Side-chain replacements in a minibinder against a TonB family protein

The binder covers a largely helical patch on a TonB family protein from Brevundimonas sp., together with the nearby C-terminal end of the target chain. This surface mixes nonpolar side chains with arginines and glutamates.

Target sequence: MREPPRASLIRNPSWERQPTAEQMMRAYPGRALERGVAGSVALNCLVAADGVVSGCAVTGETPTGNGFGPAAQRLSRFFRVNPRTVDGAAEGSRVVINLRFVPPAE

Starting binder, 94 residues: SELRRLLDDLFRAIRAGDKRAAKRAARKLRKAFSRLRGKRRDRKDKHRIRAFEKHLRRFERWADRTPLDELSEAERERRAERLKFLSYGIDLYD

Binder helix 3 lies along target G30 to E34 and reaches E106, while helix 4 covers target A21, E22, M25, P104 and A105. All structures and binding effects here are computed predictions, not measurements. Each variant is built on and compared with the template, the best design so far.

Variant 1. The R48K replacement boosts predicted affinity and enters the template. On helix 3, lysine keeps arginine's hydrogen bonds to the backbone of target M25, R26 and Y28, but rests against G30 instead of R26. The slimmer side chain may fit better, and binder K44 also loses an unfavorable approach to target R74.

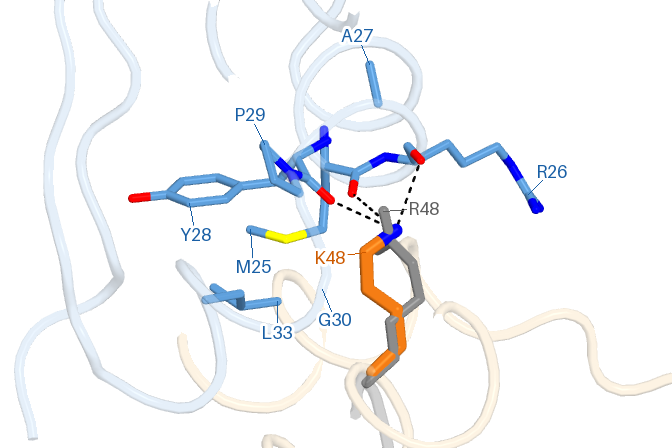
R48K, with the old side chain gray, the new one orange, and target residues including M25, R26, Y28 and G30 blue. The close-ups each come from a single predicted structure, whose polar contacts are dashed; a bond that most other predictions lack is treated as absent in the text.

Variant 2. Next to the template, H47G is predicted to bind far worse. The histidine lies against target G30 and R31 and hydrogen-bonds to E34. The variant cannot be placed reliably, but glycine presumably sacrifices these contacts and loosens helix 3.

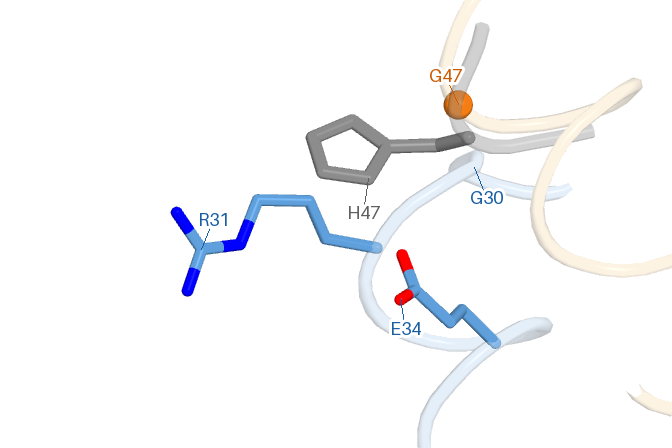
H47G beside target G30, R31 and E34.

Variant 3. For R50L with D91K, the computed change in binding is a large decrease. Binder R50 leans on target E34 and binder D91 grazes target R26, so both replacements may spoil charge complementarity. Without a trustworthy model or separate variants, neither can be singled out.

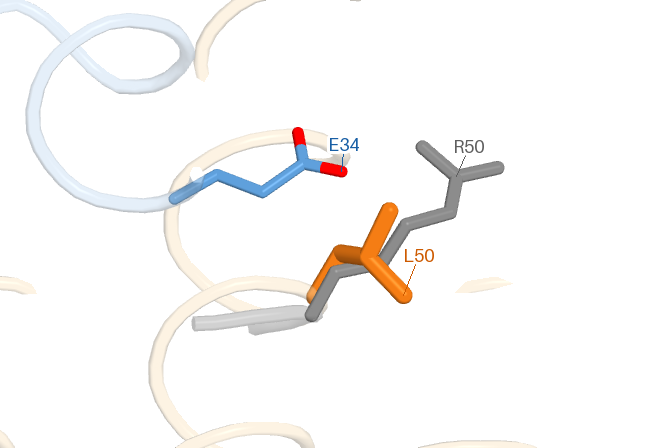
R50L beside target E34.

Variant 4. What F85H and G89Q do together is reduce predicted binding. On helix 4, histidine keeps phenylalanine's contacts with target M25 and P104 but loses A21, while glutamine adds a hydrogen bond to the M25 backbone. Binder L86 also leaves target L33 and P104. Lost nonpolar packing may be the cost, though either replacement could be responsible.

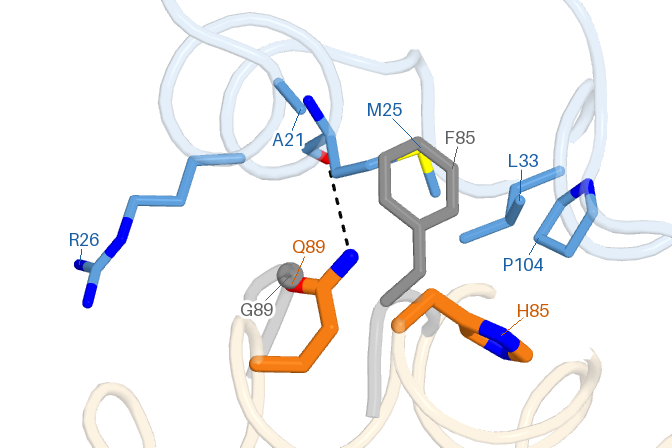
F85H and G89Q among target A21, M25, R26, L33 and P104.

Variant 5. L36I with K39E leaves the design a stronger predicted binder, and both carry forward. These positions, in helix 2 and the following loop, make no lasting target contact before or after, so the contacts do not explain the gain.

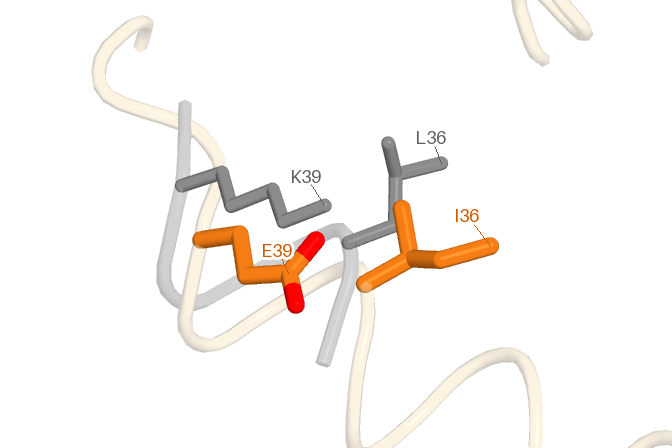
L36I and K39E, with no target residue near enough to draw.

Variant 6. Y88Q is expected to weaken binding. Tyrosine spans target A21, E22 and M25, whereas glutamine retains only E22 of these. A new backbone hydrogen bond to target R26 and a salt bridge from binder D91 to R26 apparently cannot make up for the ring's broad packing surface.

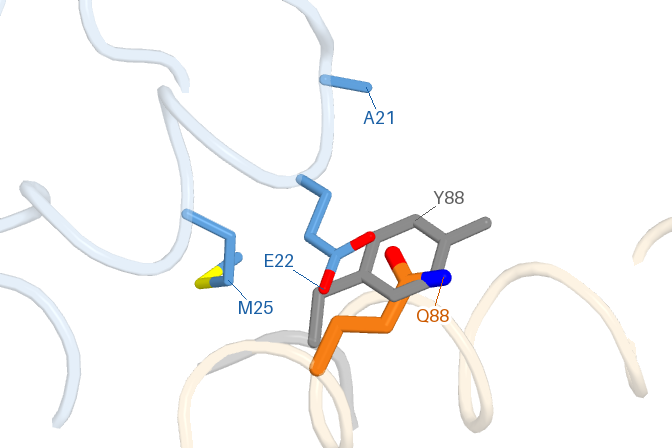
Y88Q beside target A21, E22 and M25.

Variant 7. The G89M replacement boosts modelled affinity and joins the template. Glycine hardly reaches target M25 and R26, but methionine settles against both, and binder Y88 and L92 gain contacts with R26. Filling this space with a flexible, nonpolar side chain seems to outweigh some contacts lost by binder K48.

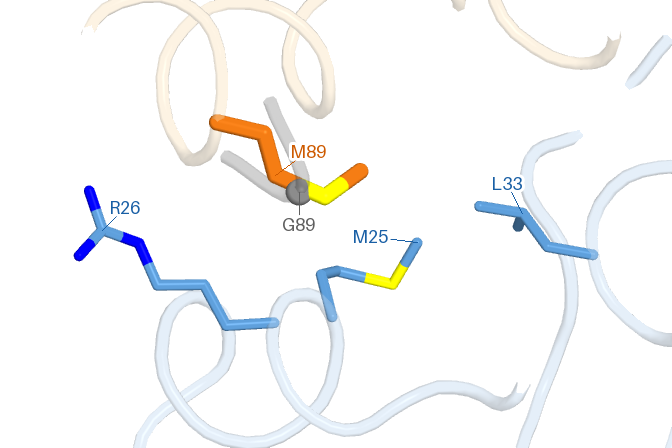
G89M beside target M25, R26 and L33.

Variant 8. Compared with the template, K54E binds far worse in the prediction. Lysine hydrogen-bonds to the backbone of target E34 and forms a salt bridge with E106. Glutamate holds neither contact and is probably repelled by both acidic residues.

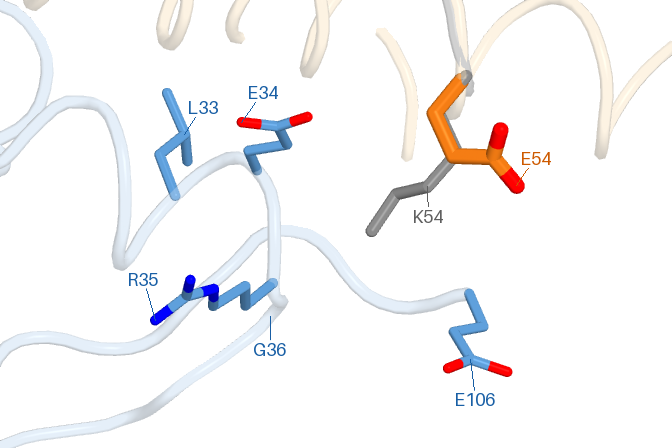
K54E with target L33 to G36 and E106.

Variant 9. The predicted effect of H47D on binding is a large decrease. Aspartate stays against target G30 and R31, even forming a salt bridge with R31, but the hydrogen bond to E34 gives way to neighboring negative charges. Satisfying E34 appears to matter more than pairing with R31.

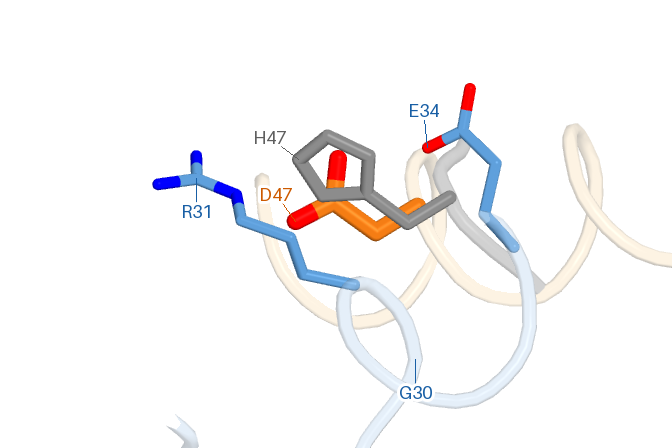
H47D beside target G30, R31 and E34.

Variant 10. What R82L does is sharply reduce computed binding. Arginine touches target A105 and hydrogen-bonds to the E106 backbone, while leucine makes no stable contact, perhaps because it suits this polar edge poorly. Other contacts shift too, with binder M89 losing its packing against target M25.

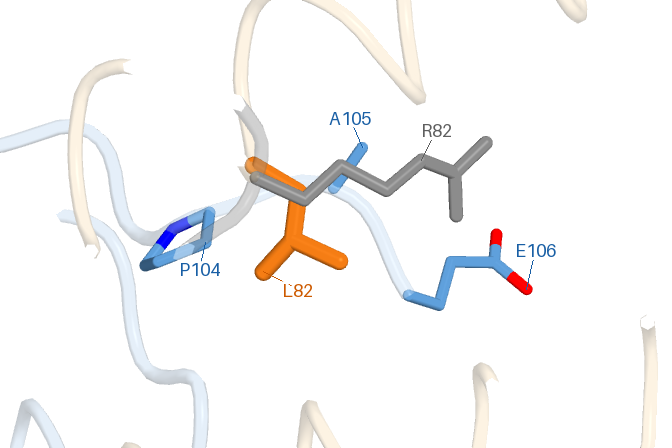
R82L near target P104, A105 and E106.

Variant 11. R82N leaves the design about as good a predicted binder, and the template keeps R82. Asparagine still touches target A105, and binder R79 takes over hydrogen bonding to the E106 backbone. A smaller polar residue thus seems sufficient when a neighbor compensates.

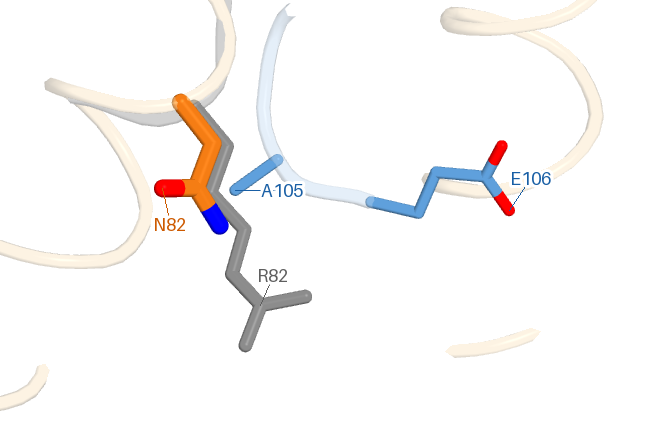
R82N near target A105 and E106.

Variant 12. H47T is expected to weaken binding greatly. Threonine preserves the packing against target G30 and R31 but loses the hydrogen bond to E34. Since it adds no negative charge, the missing bond is a likely cause, possibly compounded by threonine's low helix propensity.

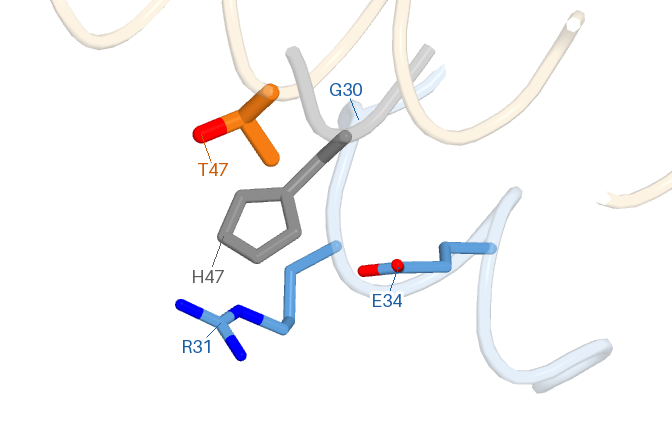
H47T beside target G30, R31 and E34.

Variant 13. The H55K replacement severely compromises predicted affinity. This helix 3 histidine rests against target P104 and E106, and lysine trades that packing for a hydrogen bond to the A105 backbone. The ring's fit seems more valuable than extra positive charge near E106.

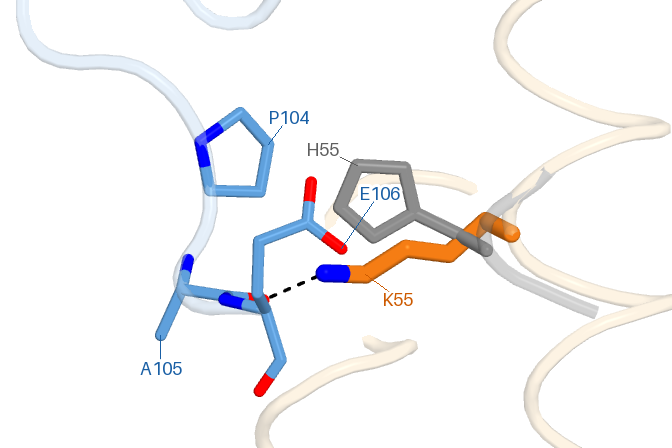
H55K beside target P104, A105 and E106.

Variant 14. Next to the template, E39R is predicted to bind about equally well, so E39 stays. Neither side chain engages the target steadily, and tolerance of the reversal suggests that charge at this loop position matters little.

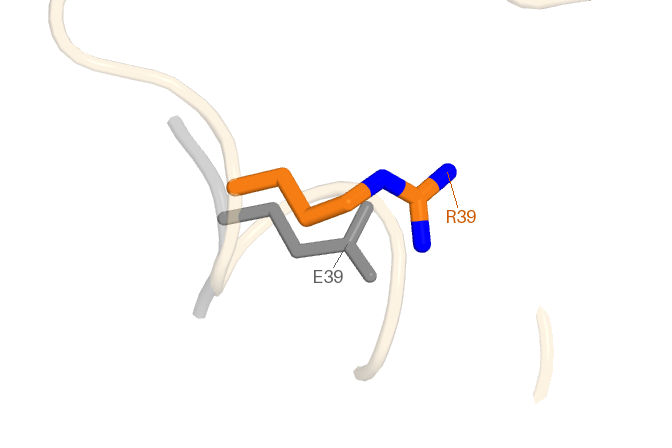
E39R, with no target residue near enough to draw.

Variant 15. For K48Q, computed binding is essentially unchanged, and K48 stays. Lysine's hydrogen bonds to the backbone of target R26 and Y28 disappear, and glutamine only brushes the surface. Those bonds seem dispensable, so the earlier gain may have come from removing arginine.

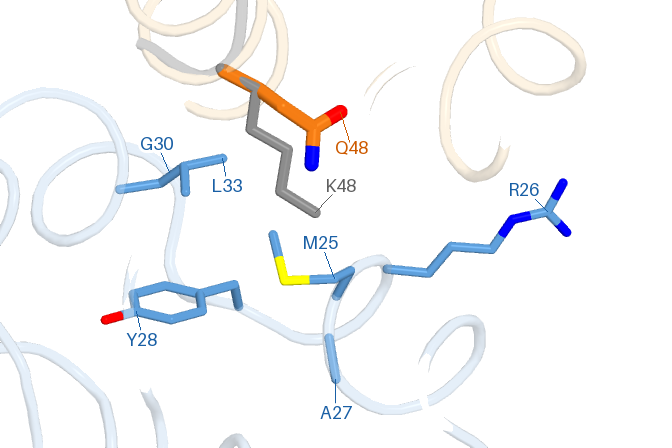
K48Q with target M25 to Y28, G30 and L33.

Variant 16. What D42Y does is boost predicted binding, and it enters the template. Neither aspartate nor tyrosine at this loop position contacts the target persistently, leaving the improvement unexplained by the interface.

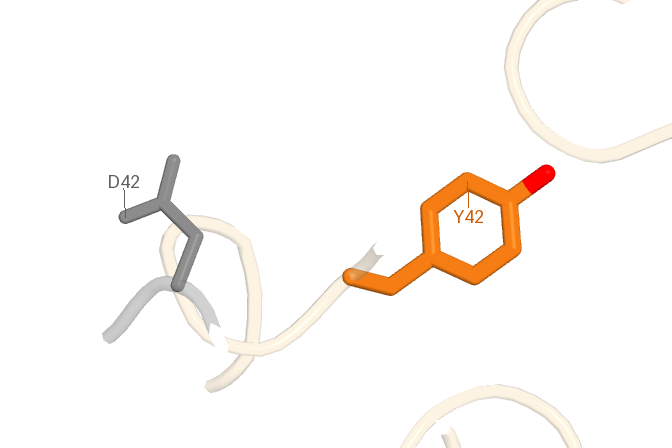
D42Y, with the old binder overlaid on the new pose and no target residue near enough to draw.

Variant 17. L92Y leaves the design a weaker predicted binder. Leucine sits against target R26, whereas tyrosine only skims it, and binder Y88 loses its backbone hydrogen bond to R26. The larger ring may fit poorly at this end of helix 4.

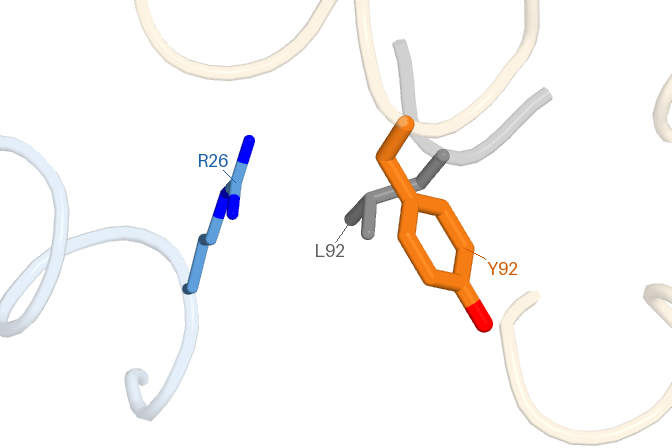
L92Y near target R26.

Variant 18. H47L is expected to weaken binding. Leucine covers target G30 and R31 but cannot hydrogen-bond to E34 as histidine does. Binder K54 gains a salt bridge with E34, which may compensate in part.

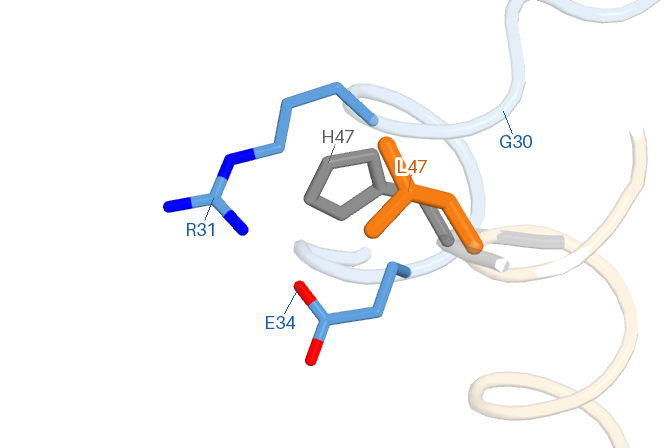
H47L beside target G30, R31 and E34.

The best design is variant 16, which carries L36I, K39E, D42Y, R48K and G89M and is predicted to bind far better than the start.

Final sequence: SELRRLLDDLFRAIRAGDKRAAKRAARKLRKAFSRIRGERRYRKDKHKIRAFEKHLRRFERWADRTPLDELSEAERERRAERLKFLSYMIDLYD

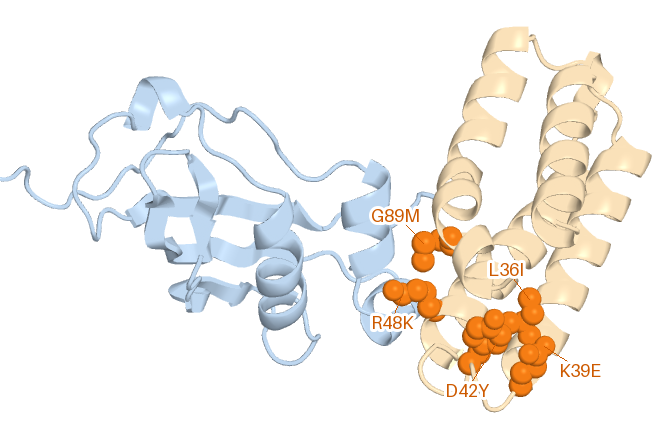
The final complex, with the target pale blue, the binder pale orange and side chains that differ from the start as orange spheres.

On binder helix 3, the predictions favor histidine at 47, which both packs against target G30 and R31 and hydrogen-bonds to E34. They also favor lysine at 54, near target E34 and E106, and a histidine ring at 55, against P104. Position 48 accepts lysine or glutamine. On helix 4, they favor tyrosine at 88, methionine at 89 and leucine at 92 to cover target M25 and R26, with arginine or asparagine at 82 near A105. Keeping binder R50, F85 and D91 is prudent, although each is changed only within a pair.

The predictions argue against acidic residues at binder 47 or 54, glycine, threonine or leucine at 47, leucine at 82 and tyrosine at 92. They also disfavor giving up the packed rings at 55 or 88 for flexible polar side chains, even when new hydrogen bonds form.